Designing a minibinder against a Roadblock/LAMTOR2 domain protein

The target is a Roadblock/LAMTOR2 domain-containing protein from the bacterial division TA06, and the sequence used here may be just one domain of it. Its binding site comprises an exposed β-strand, a neighboring helix, the loop joining them and a nearby helical patch.

Target sequence: MNGGERGPVDYESRLRDAVERVPGAIAASLVGLDGIPLAGHNIEASYEPAVADAELATILSWVARTATSLDIGGLREFMFVADNVTLVARMVGREFFVSIALKSPTVNLGIARVETSRIVSQFEQSLLAG

Starting binder, 91 residues: EEFTIAVFQLKNGEFAVFAYSEDNGFAVLAKVKNLEELFEAATRVVEEVVRKSGISPEEALQQVQSSNVDDLSKEEKEVLEELLEEVEESQ

Modelled complex:
């Protein structure tokens, strides 16, 4: 039995590793700014990454468009720190982002930011191969 | 030329929104009541950063601490402090 591999194994594998390495992390996703997920890993049954990632995509798209209109550069990182969940998102190029969700309140934001940056660098290299 | 946005949920249920850009410094956009308003606030943060560049990192931190935010967690404060230090080091 070949197992249930879906989409690029490398992306999902890297997201799973990030969830395992960051204390408190419950999910990680690679998502387009249009809200379409490309890969993901979620270990918390009550958490719905698609809902959170869609809201992130909306915010990031609007901020990125405004920054372009003002010619001030681009959005790099977005963090949302709430009572029950913390989201760390980072752009991958101009059209994708990685998000990591963590349980609050004891959240390891520094570690999460470092891991998100590492994953983005890996994914950028893969995407820039074109 | 790249910037970061951080949003912290306050104990009263509102959200405080921050932005940082190396060229324009910090802006504290204000509090918003819910996630729909967060969308509008986040897009306005870019405009405020351009208009209000020059606010010091200490002023930005104090605005958060003096507005209805009694208890940012230790981790939340550390993230904000890291962002403030990045501004000081880049200026």
């Amino acid at each position: 039995m070949n197992g249930g591999e879906r989409g690029p194994v490398d992306y999902e594998s890297r997201l799973r590793d990030a969830v395992e390495r960051v204390p408190g992390a419950i999910a990680a996703s690679l998502v387009g700014l249009d809200g379409i997920p490309l890969a993901g890993h979620n270990i918390e049954a009550s958490y719905e990454p698609a809902v959170a990632d869609a809201e992130l995509a909306t915010i990031l798209s609007w901020v990125a468009r405004t920054a372009t209109s003002l010619d001030i550069g681009g959005l790099r990182e977005f963090m949302f720190v709430a009572d029950n969940v913390t989201l760390v998102a980072r752009m991958v190029g101009r059209e994708f982002f990685v998000s990591i969700a963590l349980k609050s309140p004891t959240v390891n934001l520094g570690i999460a930011r470092v891991e998100t940056s590492r994953i983005v660098s890996q994914f950028e290299q893969s995407l820039l191969a074109g | 030329e790249e910037f970061t946005i951080a949003v912290f949920q306050l104990k009263n249920g509102e959200f405080a929104v921050f932005a940082y850009s190396e060229d324009n410094g910090f802006a504290v956009l204000a509090k918003v009541k819910n996630l729909e308003e967060l969308f509008e606030a986040a897009t306005r943060v870019v405009e405020e950063v351009v208009r209000k560049s020059g606010i010091s990192p200490e002023e930005a931190l104090q605005q958060v601490q003096s507005s209805n935010v009694d208890d940012l967690s230790k981790e939340e404060k550390e993230v904000l402090e890291e962002l403030l230090e990045e501004v000081e080091e880049s200026q």

The binder lays its first strand along target Glu77 to Val81, pairing backbone to backbone. Its first helix faces the target helix bearing Ile59, Val63 and Thr66, and its third helix lies near target Leu109 and Arg113. All structures and binding effects below are predictions, with no measurements behind them. Each design is made from, and compared with, the best so far, called the working design. Mutations are always in the binder.

1. Glutamate 76 to tyrosine leaves the ranking about level. Glu76, in the third helix, only grazes target Val81, whereas the tyrosine rests against it and hydrogen bonds to the backbone of target Ala82. These added contacts bring no evident gain, and the starting binder remains the working design.

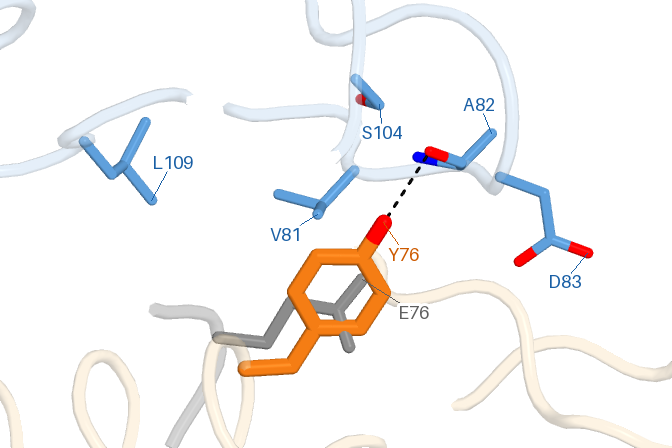
Glutamate 76 to tyrosine near target Val81, Ala82 and Asp83, with the old side chain gray, the new one orange and target residues blue. Throughout, dashed lines are the polar contacts of just the one model drawn; the discussion ignores those that don't recur across predictions.

2. Alanine 6 to leucine, leucine 38 to alanine and glutamate 47 to glutamine together rank worse and are dropped. Originally, Ala6 in the first strand meets target Met79, Leu38 brushes target Ile59, and Glu47 lies against target Leu70. The variant cannot be placed reliably on the target. Crowding at position 6 or a cavity at 38 could be responsible, but neither is tested alone.

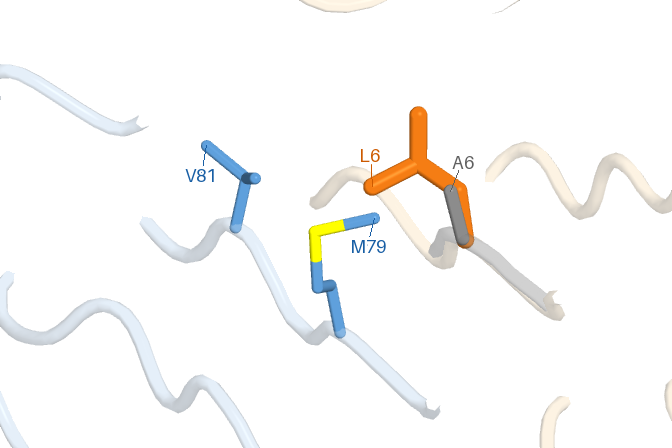
Alanine 6 to leucine beside target Met79 and Val81.

3. Glutamate 2 to arginine, phenylalanine 3 to methionine and valine 46 to threonine are computed to be roughly neutral, so none is kept. Arg2 still touches target Arg76 but forfeits the salt bridge. Met3 retains backbone hydrogen bonds while losing the ring's packing against target Val63, Ala67, Gly74 and Leu75. Thr46, in the first helix, trades target Leu70 for Ala67. The backbone pairing may matter more here than the lost side-chain contacts.

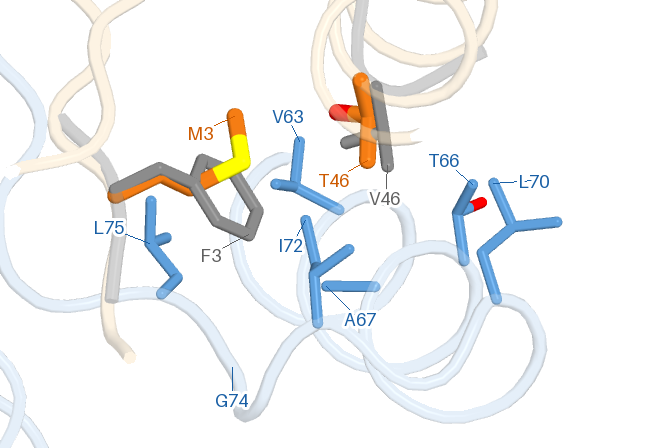
Phenylalanine 3 to methionine and valine 46 to threonine, with target Val63, Thr66, Ala67, Ile72 and Leu75.

4. With glutamate 2 to glycine, glutamine 9 to leucine and valine 79 to tyrosine, the ranking hardly moves. Gly2 gives up the salt bridge to target Arg76, Leu9 loses a hydrogen bond to the backbone of target Asp83, and binder Glu1 releases target Gly74. Meanwhile Tyr79 keeps valine's contact with target Leu109, reaches target Met79 and hydrogen bonds to Arg113. Gains and losses may cancel, and the working design stands.

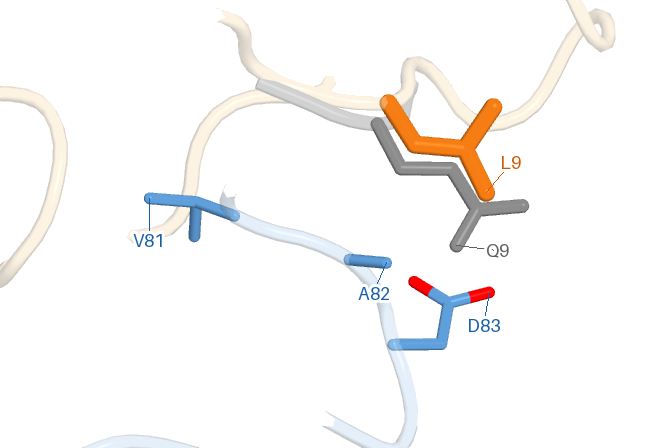
Glutamine 9 to leucine next to target Val81, Ala82 and Asp83.

5. Glutamate 1 to tyrosine, valine 46 to threonine and glutamate 82 to aspartate are expected neither to help nor to hurt, and are set aside. Tyr1 makes the same contacts as glutamate with target Ile72 and Gly74. Thr46, similar to valine in size, again exchanges target Leu70 for Ala67. Position 82 has no lasting target contact in either form, and binder Val79 slips off target Leu109.

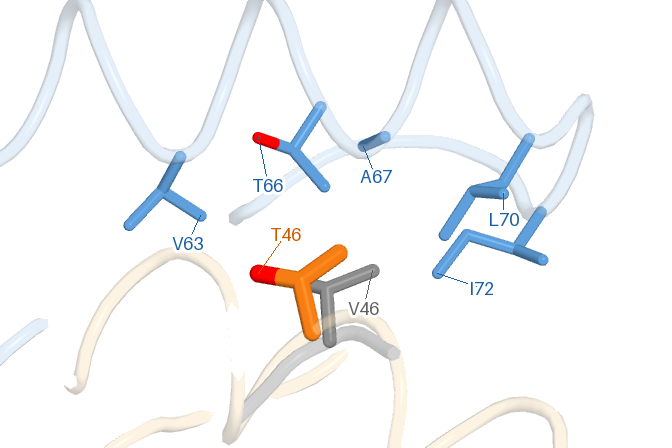
Valine 46 to threonine among target Val63, Thr66, Ala67, Leu70 and Ile72.

6. Leucine 35 to asparagine with alanine 42 to glutamate is computed to be strongly unfavorable and is discarded. Leu35, in a loop, had covered target Phe80, while Ala42, in the first helix, just reached target Val63. No dependable bound arrangement emerges for the variant. Both mutations put polar groups into greasy surroundings, and burying glutamate's charge would plausibly be costly, though their effects cannot be separated.

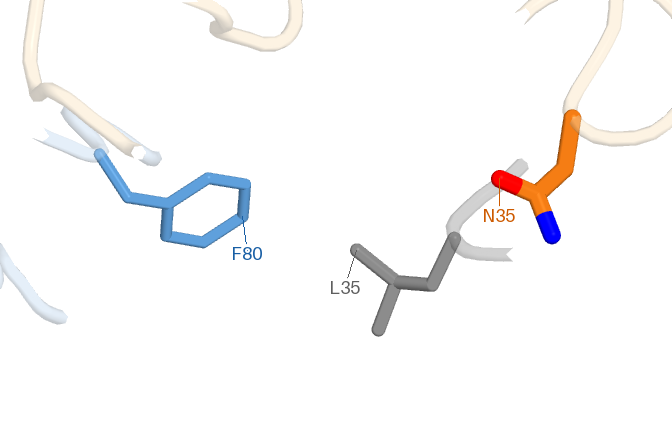
Leucine 35 to asparagine near target Phe80, with the variant overlaid on the working design's pose.

7. The ranking is essentially unchanged by glutamine 9 to alanine with aspartate 23 to glutamate, and neither is adopted. Ala9 loses the hydrogen bond to target Asp83 but keeps its backbone bond to Val81 and its contact with Ala82. Residue 23 forms no stable contact either way, and binder Leu35 leaves target Phe80. Position 9 seems to contribute mainly through its backbone.

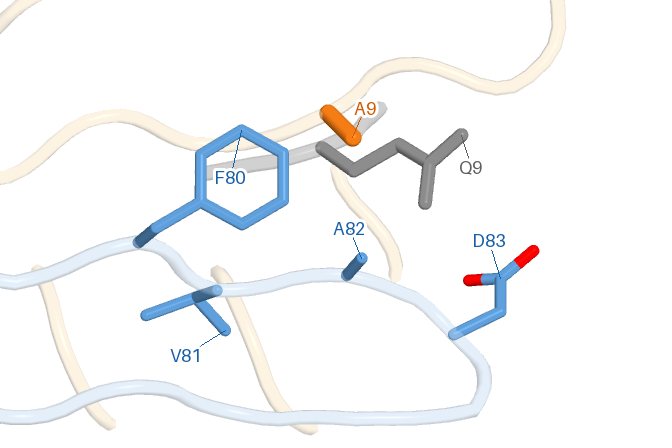
Glutamine 9 to alanine alongside target Phe80, Val81, Ala82 and Asp83.

8. Phenylalanine 3 to tyrosine, alanine 6 to leucine and valine 50 to tyrosine are together expected to hurt, so the working design is unchanged. Phe3 had nestled among target Val63, Ala67 and Leu75, Ala6 against target Met79, and Val50 against target Ile72. All three side chains grow, and the variant's position on the target becomes uncertain. Leu6 is a suspect because design 2 shares it, but either tyrosine could also crowd the interface.

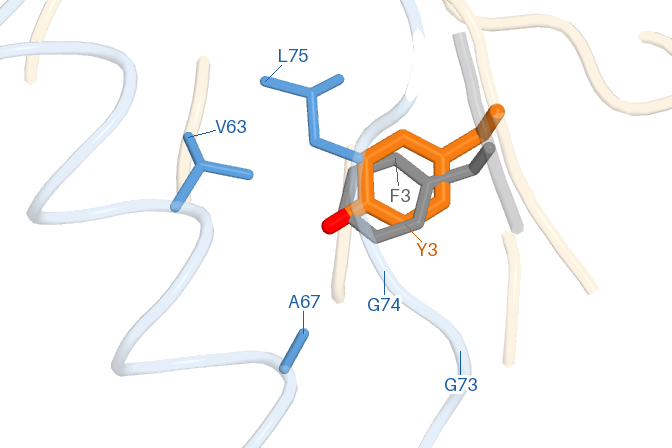
Phenylalanine 3 to tyrosine amid target Val63, Ala67, Gly73, Gly74 and Leu75.

9. Valine 7 to tryptophan, on its own, ranks much worse and is not retained. Val7 sits in the paired strand, its backbone bonded to target Met79 and Val81 and its side chain against target Phe78 and Phe80. With tryptophan, no trustworthy complex is predicted. The likely explanation is that the bulky indole cannot fit beside those rings while the strands stay paired.

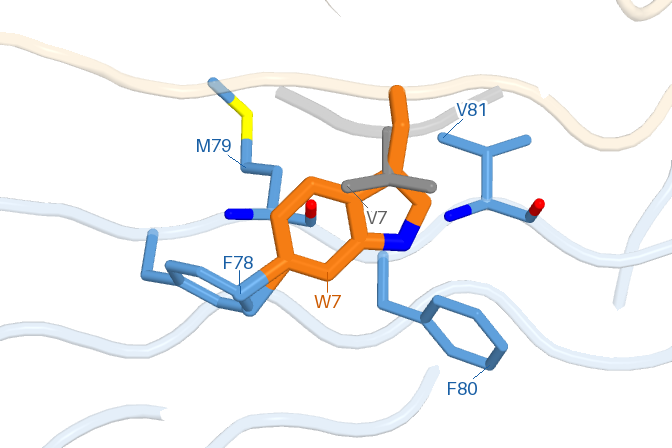
Valine 7 to tryptophan beside target Phe78, Met79, Phe80 and Val81.

10. Glutamate 1 to aspartate, phenylalanine 8 to leucine and glutamate 76 to leucine make little computed difference and are left behind. The shorter Asp1 loses target Ile72 but keeps the backbone bond to target Gly74. Leu8 contacts target Val81 as phenylalanine did, and Leu76 moves up against the same residue. As in design 1, more contact from position 76 brings no apparent benefit.

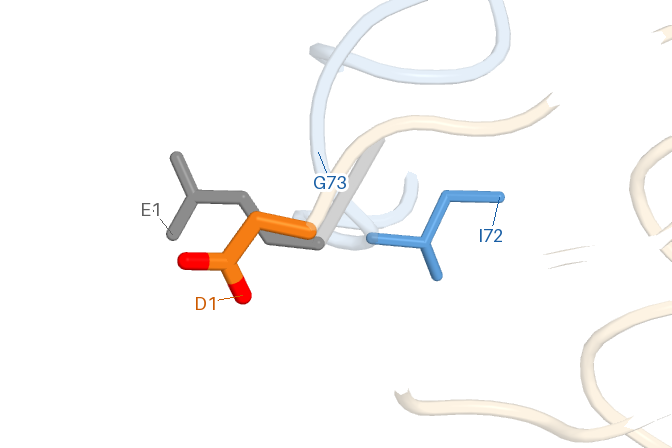
Glutamate 1 to aspartate near target Ile72 and Gly73.

11. Glutamate 2 to tyrosine with threonine 4 to asparagine is computed to be highly favorable, and this becomes the working design. Tyr2 replaces the salt bridge with packing against target Gly74 and Arg76; aromatic rings often sit well against arginine. Asn4 stays against target Glu77 and adds a hydrogen bond to its backbone, perhaps securing the strand pairing. Elsewhere, binder Phe3 gains target Gly73 and binder Asp23 forms a salt bridge with target Arg76, while the Gln9 bond to target Asp83 and the Leu35 contact with target Phe80 disappear. The credit belongs to the pair of mutations.

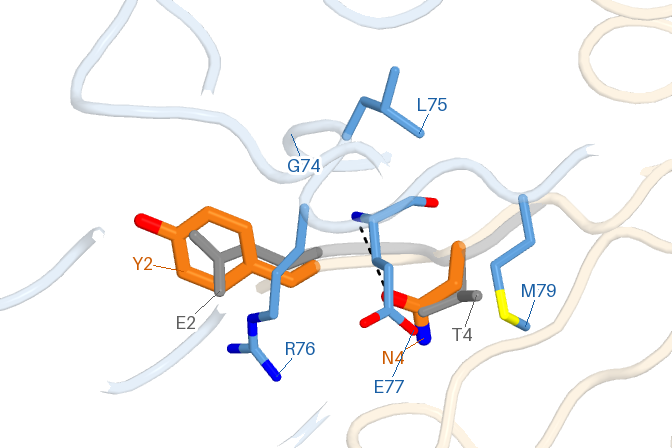
Glutamate 2 to tyrosine and threonine 4 to asparagine along target Gly74, Leu75, Arg76 and Glu77.

12. Alanine 6 to threonine, glutamate 37 to lysine and glutamate 75 to histidine rank better, and all three join the working design. Thr6 keeps the contact with target Met79, and its β-branched shape generally suits strands. His75, in the third helix, touches target Thr106 as well as the Pro105 that glutamate reached. Residue 37 makes no persistent target contact before or after, and the salt bridge from binder Asp23 is lost. Which mutation supplies the gain is unresolved.

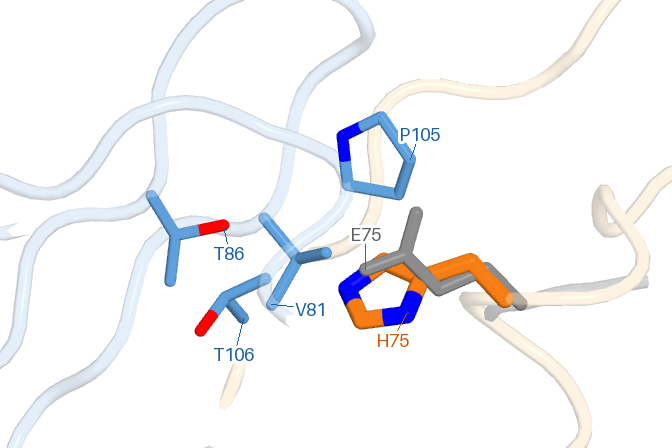
Glutamate 75 to histidine with target Val81, Thr86, Pro105 and Thr106.

13. Phenylalanine 39 to tyrosine, valine 79 to glycine and glutamate 86 to proline are expected to hurt badly, and none survives. Tyr39 keeps target Thr58 and Ile59 but loses Trp62. Gly79 scarcely reaches target Leu109, and Pro86 abolishes the salt bridge to target Arg113. Glycine and proline also tend to destabilize helices, so the third helix may suffer. New contacts from binder Leu35 and Leu38 to target Phe80 do not compensate.

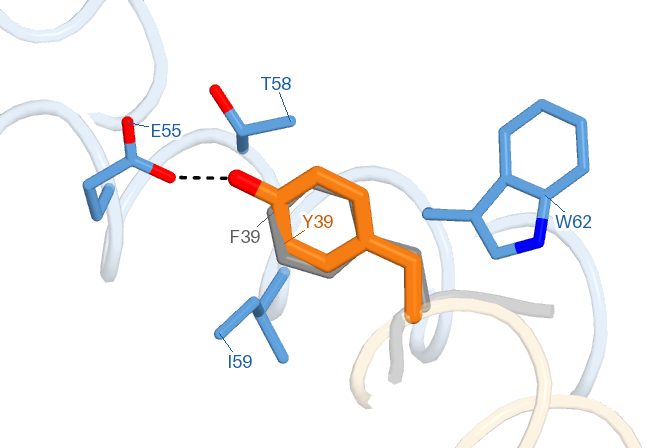
Phenylalanine 39 to tyrosine facing target Glu55, Thr58, Ile59 and Trp62.

14. Glutamate 1 to lysine, isoleucine 5 to tryptophan and glutamine 9 to leucine rank about even with the working design, which stays. All three positions preserve their backbone bonds. Trp5 meets target Val63 and Phe78 just as isoleucine did, and Leu9 adds target Phe80. Position 5 apparently has room for a ring that position 7 cannot accept.

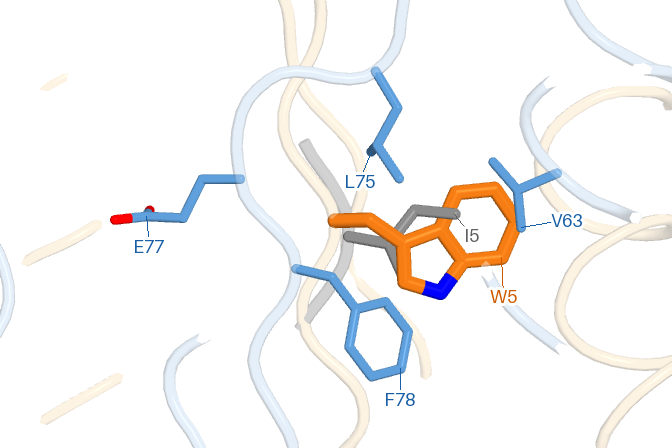
Isoleucine 5 to tryptophan near target Val63, Leu75, Glu77 and Phe78.

15. Phenylalanine 8 to leucine with leucine 83 to asparagine ranks far worse and is abandoned. Leu8 still contacts target Val81, while Asn83 exchanges packing on target Met79 for a hydrogen bond to Arg113. Binder Leu35 regains target Phe80, and binder Phe3 loses target Gly73. Since Leu8 is tolerated in design 10, Asn83 is the likelier cause: an exposed hydrogen bond may be poor payment for uncovering a methionine.

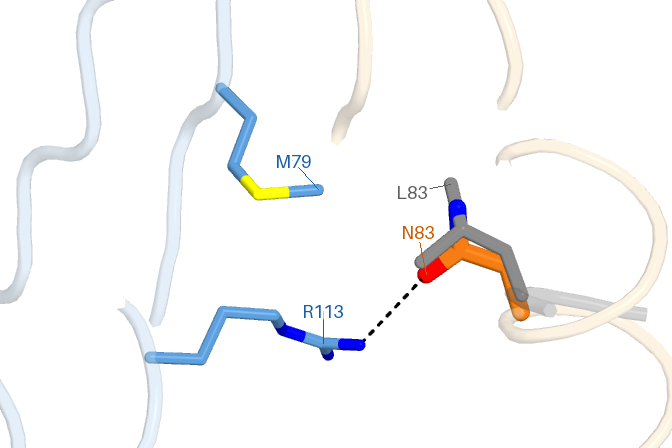
Leucine 83 to asparagine by target Met79 and Arg113.

16. Valine 46 to leucine, a single mutation, is expected to help and is carried into the working design. By this stage Val46 contacts only target Ile72, whereas leucine also reaches target Thr66. Threonine touched both in designs 3 and 5 without evident gain, so the benefit probably comes from a longer, nonpolar side chain filling the space, perhaps aided by leucine's preference for helices.

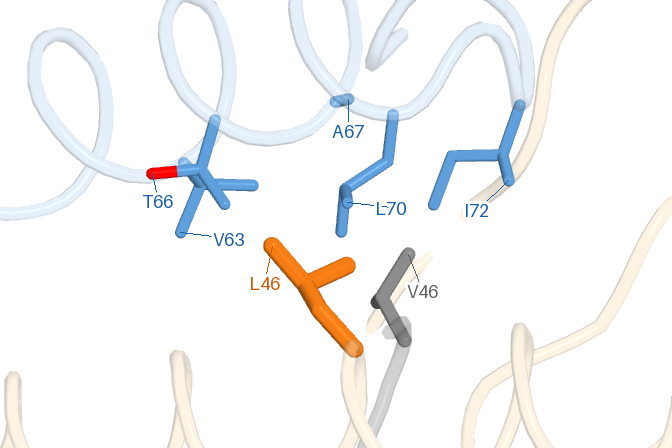
Valine 46 to leucine opposite target Val63, Thr66, Ala67, Leu70 and Ile72.

17. Phenylalanine 39 to leucine with glycine 54 to valine is computed to be unfavorable, and neither is kept. Leu39 holds target Ile59 and also touches Trp62, while loop residue 54 stays clear of the target. These contacts do not explain the decline. Binder Glu76 does come close to the like-charged target Asp83, and valine may strain a loop built around glycine.

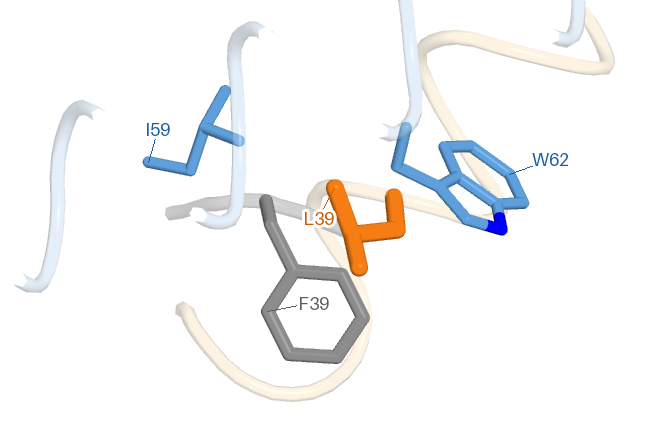
Phenylalanine 39 to leucine next to target Ile59 and Trp62.

The best overall is design 16, which ranks far better than the start and has a confidently predicted interface. It carries the new binder residues Tyr2, Asn4, Thr6, Lys37, Leu46 and His75.

Final sequence: EYFNITVFQLKNGEFAVFAYSEDNGFAVLAKVKNLEKLFEAATRVLEEVVRKSGISPEEALQQVQSSNVDDLSKHEKEVLEELLEEVEESQ

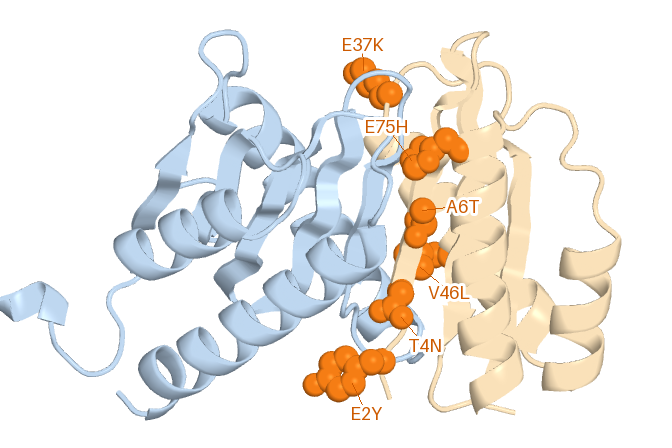
The final complex, with the target pale blue, the binder pale orange and side chains that differ from the start as orange spheres.

The predictions favor a binder whose first strand pairs with the target's backbone from Gly74 to Val81. They favor aromatic Tyr2 against target Arg76 together with Asn4 bonding to target Glu77, a hydrophobic residue at binder position 5, a small one at 6, and compact Val7 beside target Phe78 and Phe80. Binder positions 1, 9 and 76 appear permissive.

Around that strand, the models prefer nonpolar cover: binder Leu46 against target Thr66 and Ile72, Phe39 against Ile59, Val79 against Leu109 and Leu83 against Met79. At the rim, binder His75 meets target Pro105 and Thr106, and binder Glu86 pairs with target Arg113. The clearest thing to avoid is tryptophan at binder position 7. Combined mutations also argue, less directly, against leucine at 6, polar replacements at 35, 42 and 83, and glycine or proline in the third helix.